# Single-residue replacements in a nanobody against an IS200/IS605 family transposase

The starting design is a 125-residue nanobody that sits mainly on the loops of its target, an IS200/IS605 family transposase from Chloroflexota, possibly a single domain of that protein. All structures and effects on binding are computed estimates, and none has been tested experimentally.

Target sequence: MPYYELYYHLVWSTKHRAPLLTAVIEPIIYQYMRHKAHSLEAIIHALNGIEDHVHMVVTIPPKLAVAKFIGQVKGVASTRFNKEHKEHPPFFWQTEYSAFSFDKKRLPYVIAYVNRQKEHHAQHELIPLLEKDGTEDQQQTIHEPMGIYLPNYDQWFKEMQAT

Starting nanobody: QVQLVETGGGLVQAGGSLRLSCAASGRTDGLVYMAWFRQAPGTEREFVALISVGGATAYADSVKGRFVISRDNDKNMAYLQMNSLKSEDTAIYYCGALVKKNDDYDDEDNYEDYWGQGTQVTVSS

A model of the two together, with the target as the first chain:
Amino acid sequence: MPYYELYYHLVWSTKHRAPLLTAVIEPIIYQYMRHKAHSLEAIIHALNGIEDHVHMVVTIPPKLAVAKFIGQVKGVASTRFNKEHKEHPPFFWQTEYSAFSFDKKRLPYVIAYVNRQKEHHAQHELIPLLEKDGTEDQQQTIHEPMGIYLPNYDQWFKEMQAT
Amino acid sequence: QVQLVETGGGLVQAGGSLRLSCAASGRTDGLVYMAWFRQAPGTEREFVALISVGGATAYADSVKGRFVISRDNDKNMAYLQMNSLKSEDTAIYYCGALVKKNDDYDDEDNYEDYWGQGTQVTVSS
């Protein structure tokens, strides 16, 4: 087996950002995603989210394309949920996703951010770069001042170091 | 093809109520759910409420307790009762529908979104 230290932060949303990942539904969807990810030989370092999107911190074997991993994990989860849980609203994902790679030094900080996802959204302590889900277009261009885009950049780095 | 037509928009004072209606016509035999979305100028279209053909509902947090979605199975109609309206509810409201094209369960491409033209809701303070 080749040696690799590859870490991805993946984000994707429910279709139309509908709040489908309720406290009841979330554990079911997460179980299906974890099971499929393990069958693909991926290592999940963190998995969390709020009602309209998920974050996954993961190591994916280099032989598997990131897009294929994401497609299979998302697809199995929604298909199985819709087949087995018809008492709930139909569950669908948005097609797009975001994938960011990062080095091992940042792993504990990214895990900490993801594990506190519900707190971050409740307290409006979001890091915009880490919240992108791949649906952004040219109308959301970033030639605006970075202060609007990353208002607490220094604080974010301090939090990453402290964890 | 599915066509969606919204009605019931208008001007209302803060604290007031409106009821939006959406009629679906055409090939509706594969209808999965009907939903309401809204878009204010300079913002992205955001989810408001959803109702499946089986009656299951979901709401955005910003409207829970104030808006009620319902449907009429016989007429392929969805309704959005909007109560306790606030100025931030001002937007164009769009009806949406998700329709399954056939019973082939293997493809995500087996579902298609349809949108209405929208109806303006304006909440004055």
């Amino acid at each position: 087996m080749p040696y690799y230290e590859l870490y991805y932060h993946l984000v994707w949303s429910t279709k139309h950002r509908a709040p489908l990942l309720t406290a009841v539904i979330e554990p079911i969807i997460y179980q299906y995603m974890r099971h499929k990810a393990h069958s693909l030989e991926a290592i999940i370092h963190a998995l969390n989210g709020i009602e309209d999107h998920v974050h996954m911190v993961v190591t994916i074997p280099p032989k598997l394309a990131v897009a294929k991993f994401i497609g299979q994990v998302k697809g199995v989860a929604s298909t199985r949920f819709n087949k087995e849980h018809k008492e709930h609203p139909p569950f669908f994902w948005q097609t797009e996703y975001s994938a960011f790679s990062f080095d091992k030094k940042r792993l504990p900080y990214v895990i900490a951010y993801v594990n506190r996802q519900k707190e971050h959204h409740a307290q409006h302590e979001l890091i915009p770069l880490l919240e992108k889900d791949g649906t952004e277009d040219q109308q959301q261009t970033i030639h605006e001042p970075m202060g609007i885009y990353l208002p607490n950049y220094d604080q974010w780095f301090k939090e990453m170091q402290a964890t | 093809q599915v066509q969606l037509v919204e009605t019931g928009g208008g001007l209302v004072q803060a604290g007031g109520s409106l009821r939006l209606s959406c009629a679906a016509s055409g090939r509706t035999d594969g209808l999965v759910y009907m939903a309401w979305f809204r878009q204010a100028p300079g913002t992205e279209r955001e989810f408001v409420a959803l109702i499946s053909v089986g009656g299951a509902t979901a709401y955005a947090d910003s409207v829970k307790g104030r808006f009620v979605i319902s449907r009429d199975n016989d007429k392929n109609m969805a309704y959005l009762q909007m109560n306790s309206l606030k100025s931030e509810d001002t937007a164009i409201y769009y009806c949406g529908a998700l329709v399954k094209k056939n019973d082939d369960y293997d493809d995500e491409d087996n579902y298609e979104d349809y949108w209405g033209q929208g109806t303006q809701v304006t909440v004055s303070s």

Residues are numbered sequentially along each chain, not by an antibody scheme.

The nanobody covers two target patches. At the first, its framework residues Phe37 and Trp115 lie against target His16, and Phe47 covers Ala18 and Pro19. Asp113 of CDR3 forms a salt bridge with target Lys15 and a hydrogen bond to His16.

The second patch runs from target His88 to Phe92. Binder Val32 touches Pro90 and Phe92, Ser52 meets Pro90, Ala56 rests on His88 and Pro89, and Tyr111 lies against Phe92. Binder Leu98 links the patches through Lys15 and Phe92. Framework Asp61 sits near the like-charged target Glu51.

## 1. Asp113 to Glu

Replacing binder Asp113 with Glu scores below the starting design, which remains the running best. Aspartate engages both target Lys15 and His16, whereas the glutamate variant has no reliable modeled pose. The charge is unchanged, so the extra methylene may position the carboxylate less favorably.

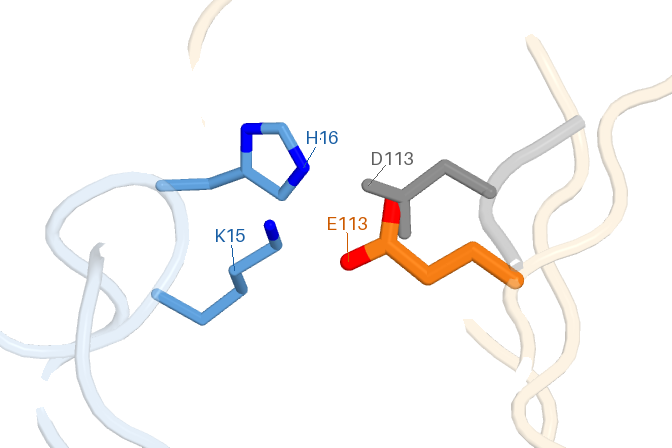
Asp113 to Glu beside target Lys15 and His16, with the old side chain in gray, the new one in orange and target residues in blue. The close-ups each come from a single predicted structure, whose polar contacts are dashed; some don't hold up in repeat predictions, and the text doesn't count them.

## 2. Tyr105 to Asp

Changing Tyr105 to Asp in CDR3 gives a design that scores far above the start and becomes the running best. Neither side chain makes a consistent contact with the target, so direct contacts do not explain the gain. Exchanging an aromatic ring for a small charged group might alter the loop's preferred shape.

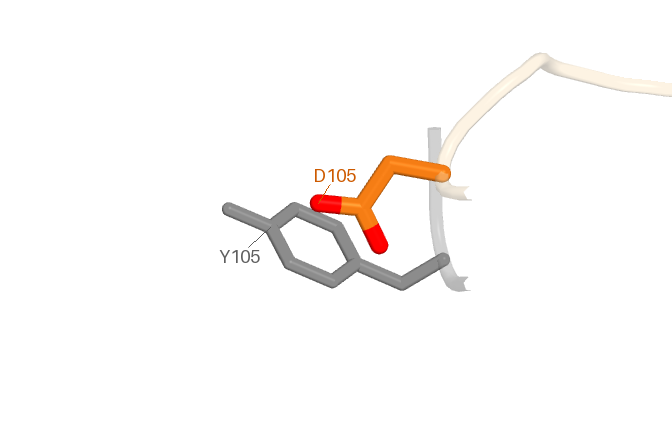
Tyr105 to Asp, with no target residue near enough to be drawn.

## 3. Leu98 to Met

With Leu98 changed to Met, the design scores far below the running best. This CDR3 leucine lies against target Lys15 and Phe92, and with methionine the complex cannot be placed with confidence. Both residues are hydrophobic, which suggests that leucine's compact, branched shape matters here.

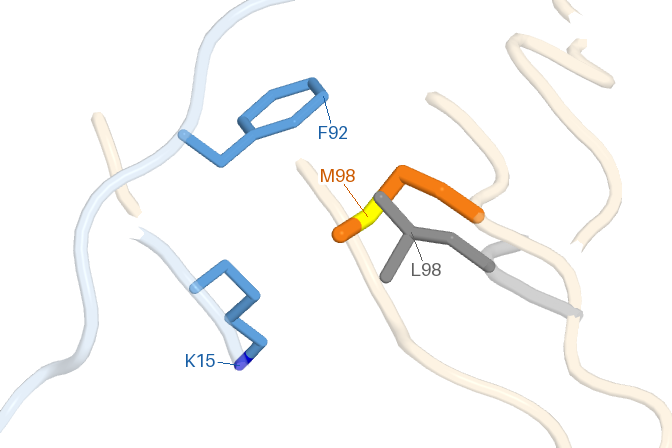
Leu98 to Met, shown with target Lys15 and Phe92.

## 4. Asp113 to Glu

Asp113 to Glu, now made alongside Asp105, scores far below the running best. Aspartate still pairs with target Lys15 and hydrogen bonds to His16, while the glutamate variant again has an uncertain pose. The change at position 105 has not made the longer acid acceptable.

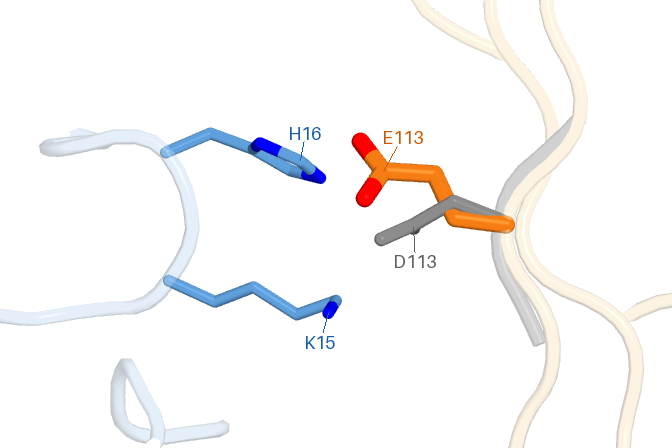
Asp113 to Glu near target Lys15 and His16, with the variant laid onto the earlier design's pose.

## 5. Tyr111 to Phe

The replacement of Tyr111 with Phe scores far below the running best. The CDR3 tyrosine rests against target Phe92, and phenylalanine keeps the ring yet yields no dependable pose. The ring contact alone does not account for this. The lost hydroxyl may help organize the binder's own loop.

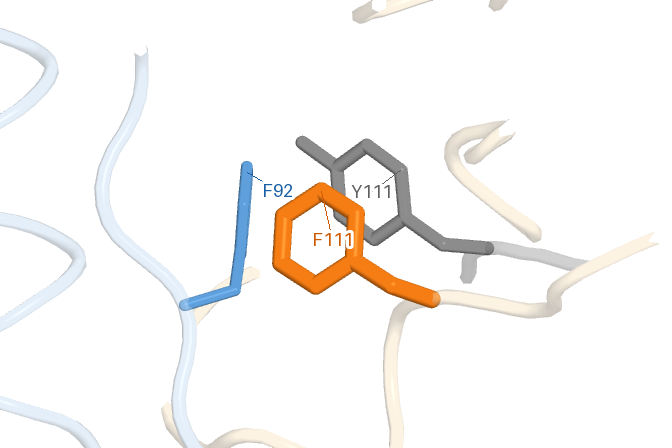
Tyr111 to Phe next to target Phe92.

## 6. Leu98 to Ile

Exchanging Leu98 for Ile scores far below the running best. No trustworthy pose remains to reproduce leucine's contacts with target Lys15 and Phe92. Isoleucine has the same volume but branches closer to the backbone, so this result, like that for methionine, points to a need for a specific shape.

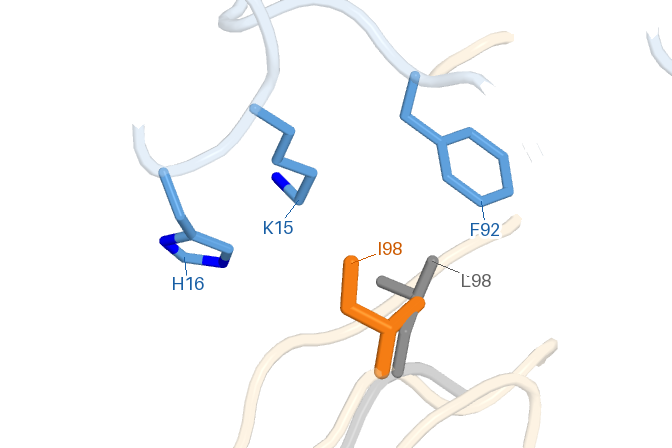
Leu98 to Ile among target Lys15, His16 and Phe92.

## 7. Leu50 to Gly

When Leu50 in CDR2 becomes Gly, the design scores far below the running best. Leucine only grazes target Ala18, Leu20 and Pro89, but without it the binder's placement is unresolved. Glycine probably leaves a gap beside these nonpolar residues and may also loosen the binder's backbone.

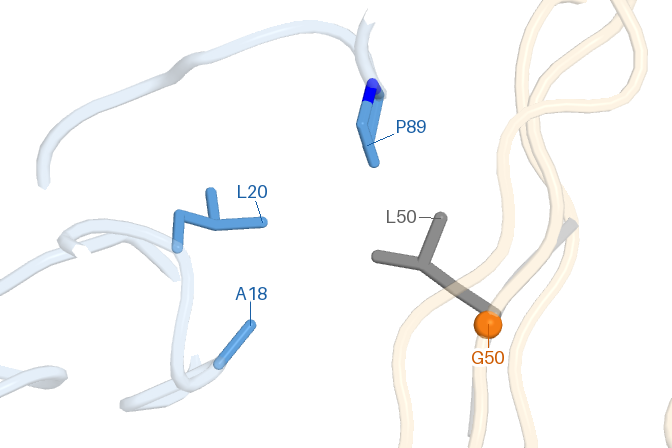
Leu50 to Gly, laid onto the earlier design's pose, with target Ala18, Leu20 and Pro89.

## 8. Leu50 to Met

Leu50 to Met scores above the running best and is carried forward with Asp105. Where leucine makes only glancing contacts, methionine settles against target Pro89 and Pro90. Binder Ala58 also gains a contact with Pro89. The longer, flexible side chain plausibly reaches the nonpolar proline rings and draws CDR2 closer to them.

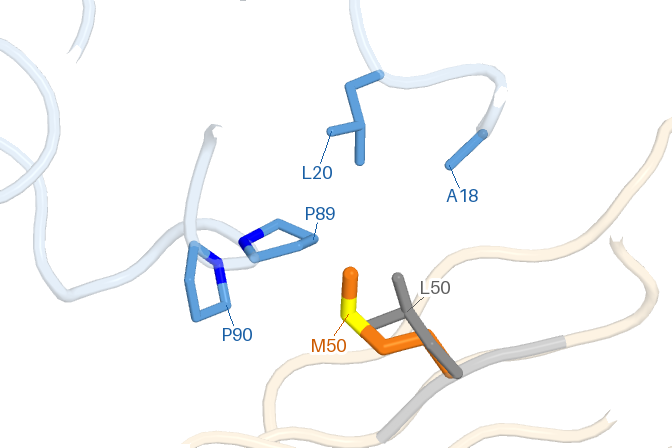
Leu50 to Met, shown with target Ala18, Leu20, Pro89 and Pro90.

## 9. Gly54 to Lys

A design with Gly54 replaced by Lys scores above the running best and takes its place, retaining Asp105 and Met50. The CDR2 glycine has no stable target contact, whereas lysine lies against target Lys86. Two positive charges cannot form a salt bridge, so the benefit more likely comes from packing by the hydrocarbon part of the side chain.

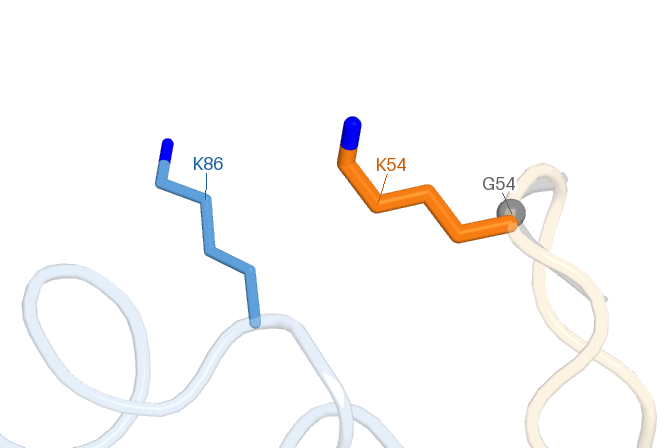
Gly54 to Lys beside target Lys86.

## 10. Asp113 to Glu

In the design carrying Asp105, Met50 and Lys54, Asp113 to Glu scores below the running best. Aspartate here makes just the salt bridge to target Lys15. Glutamate keeps that bridge and adds both a hydrogen bond and packing with His16, so the contacts do not explain the decline. The longer side chain may pay a conformational cost, and extra contacts evidently need not improve predicted binding.

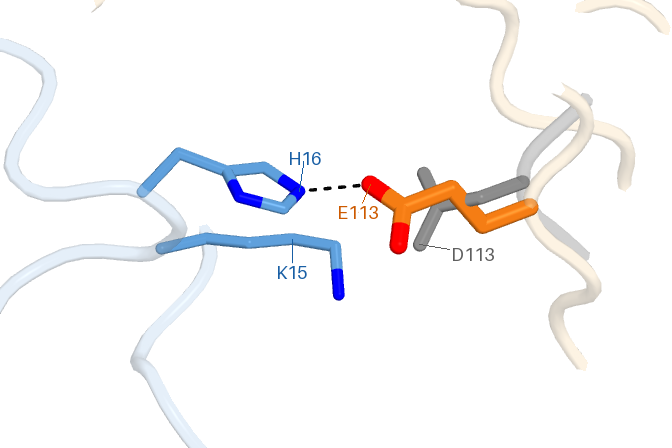
Asp113 to Glu with target Lys15 and His16.

## 11. Met50 to Leu

Returning Met50 to Leu scores below the running best, so methionine stays. Its firm contact with target Pro89 gives way to marginal ones with Leu20 and Pro89. A new hydrogen bond from binder Glu108 to target Ser78 appears without offsetting the loss. Methionine is thus preferred both with and without Lys54.

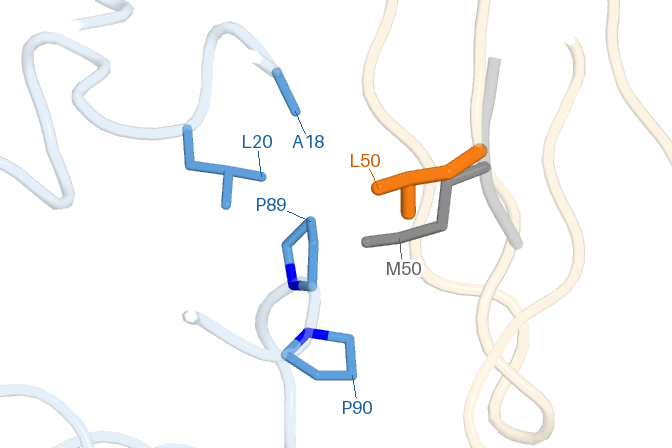
Met50 to Leu near target Ala18, Leu20, Pro89 and Pro90.

## 12. Tyr111 to Ser

Tyr111 to Ser gives a variant that scores far below the running best. Serine removes the ring that meets target Phe92, and no convincing pose is found. Since neither a small hydroxyl-bearing residue nor phenylalanine substitutes, the position appears to need the complete tyrosine side chain.

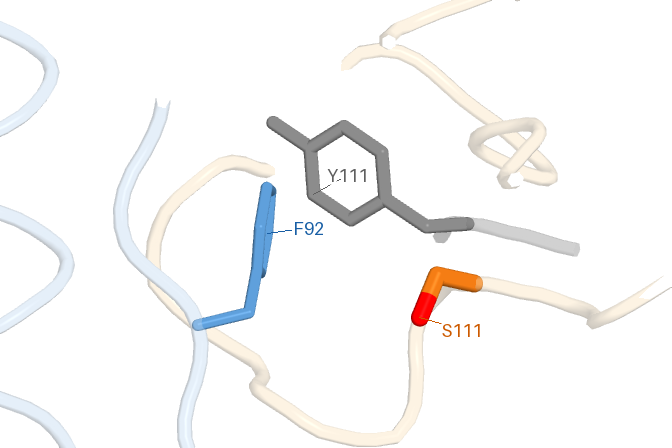
Tyr111 to Ser, shown with target Phe92.

## 13. Tyr33 to Ser

Substituting Ser for Tyr33 in CDR1 scores far below the running best. In that design the tyrosine spans target Pro90 and Phe92, while the serine variant has no well-defined pose. Aromatic rings stack well against proline and phenylalanine, and serine is probably too small and polar to cover this surface.

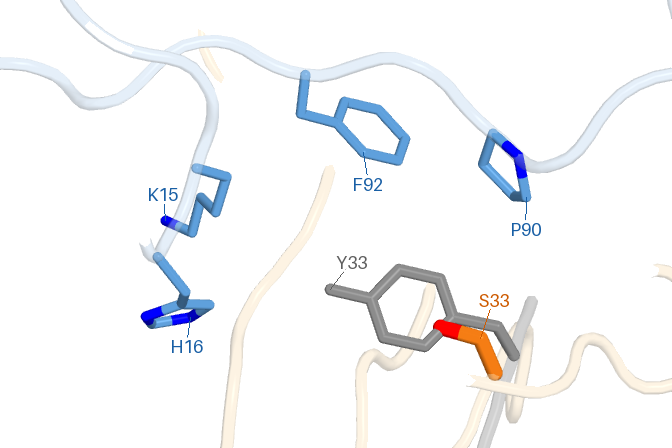
Tyr33 to Ser with target Lys15, His16, Pro90 and Phe92.

## 14. Ser52 to Asp

With Asp in place of Ser52, the design scores far below the running best. The CDR2 serine fits against target Pro90, and the aspartate variant cannot be positioned reliably. A larger, charged group would likely crowd the proline and lose contact with water, while gaining no charge partner in that ring.

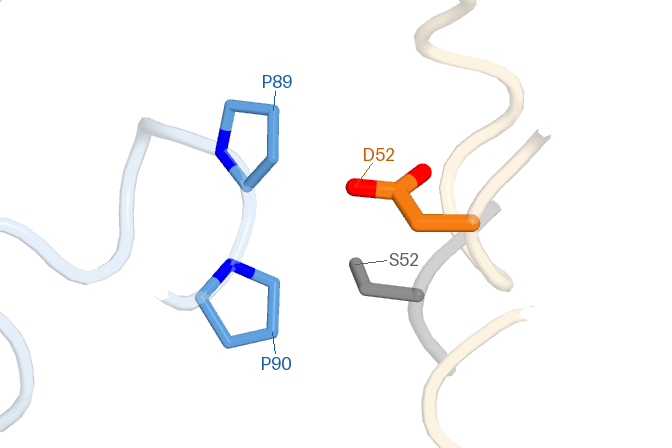
Ser52 to Asp beside target Pro89 and Pro90.

## 15. Asp113 to Trp

Changing Asp113 to Trp scores far below the running best. Tryptophan cannot form aspartate's salt bridge with target Lys15, and the modeled pose becomes uncertain. Together with the glutamate trials, this suggests that the site favors a short side chain, probably one with a negative charge.

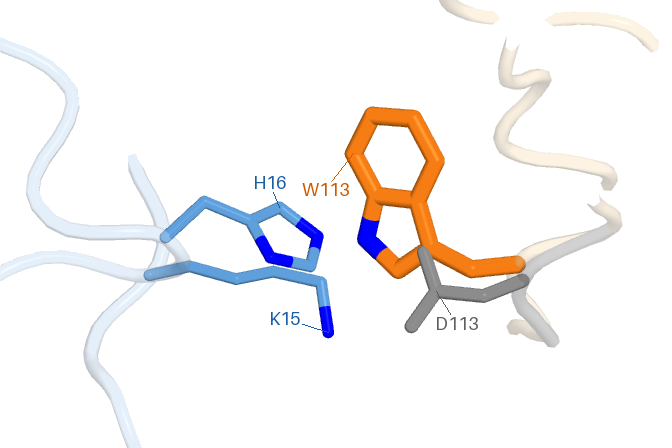
Asp113 to Trp near target Lys15 and His16, with the variant laid onto the earlier design's pose.

## 16. Ala58 to Gly

The Ala58 to Gly variant scores far below the running best. This CDR2 alanine touches target Pro89, and removing its methyl group leaves no credible pose. Lost packing, greater backbone flexibility or both could be responsible.

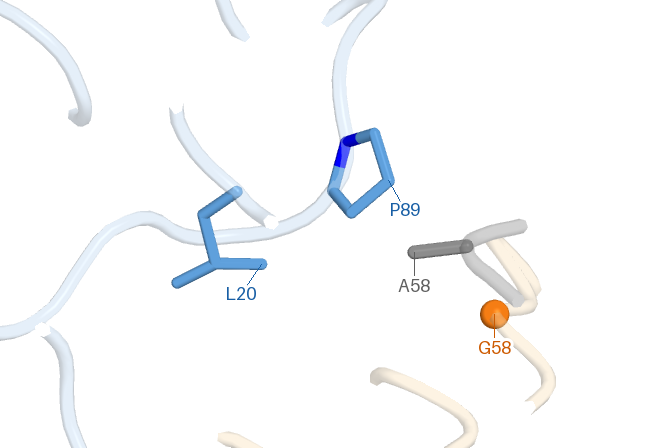
Ala58 to Gly with target Leu20 and Pro89.

## Final design and target preferences

The best design overall comes from trial 9 and combines Tyr105 to Asp, Leu50 to Met and Gly54 to Lys. It scores far above the start and has a confidently predicted interface. That interface includes a salt bridge from binder Asp106 to Lys83 on a target helix, which cannot be assigned to any one replacement.

Final nanobody: QVQLVETGGGLVQAGGSLRLSCAASGRTDGLVYMAWFRQAPGTEREFVAMISVKGATAYADSVKGRFVISRDNDKNMAYLQMNSLKSEDTAIYYCGALVKKNDDDDDEDNYEDYWGQGTQVTVSS

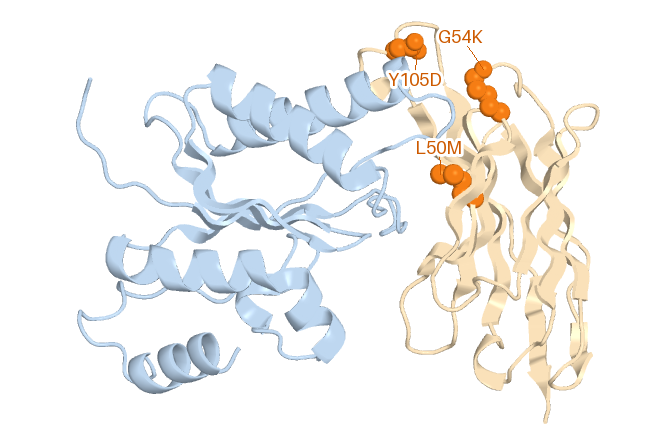
The final complex, with the target in pale blue, the binder in pale orange and side chains that differ from the start as orange spheres.

The predictions favor closely fitted coverage of target Pro89, Pro90 and Phe92. Around the prolines, the binder does best with flexible, hydrophobic Met50, small, uncharged Ser52 and the methyl group of Ala58. Phe92 is served by aromatic Tyr33 and Tyr111 and by Leu98. At the edge of this patch, the long Lys54 side chain is preferred over glycine beside target Lys86.

At the other patch, the predictions favor the short acid Asp113 opposite target Lys15. Framework Phe37, Phe47 and Trp115 cover target His16, Ala18 and Pro19, although no trial varies them or the like-charged Asp61 near Glu51. Away from direct contact, Asp is favored over Tyr at binder position 105.

The models argue against stripping side chains back at binder positions 33, 50, 58 and 111, placing an acid against target Pro90, or enlarging Asp113. Even conservative replacements of Leu98 and Tyr111 are predicted to weaken binding, so this target appears to want precise shape as well as suitable chemistry.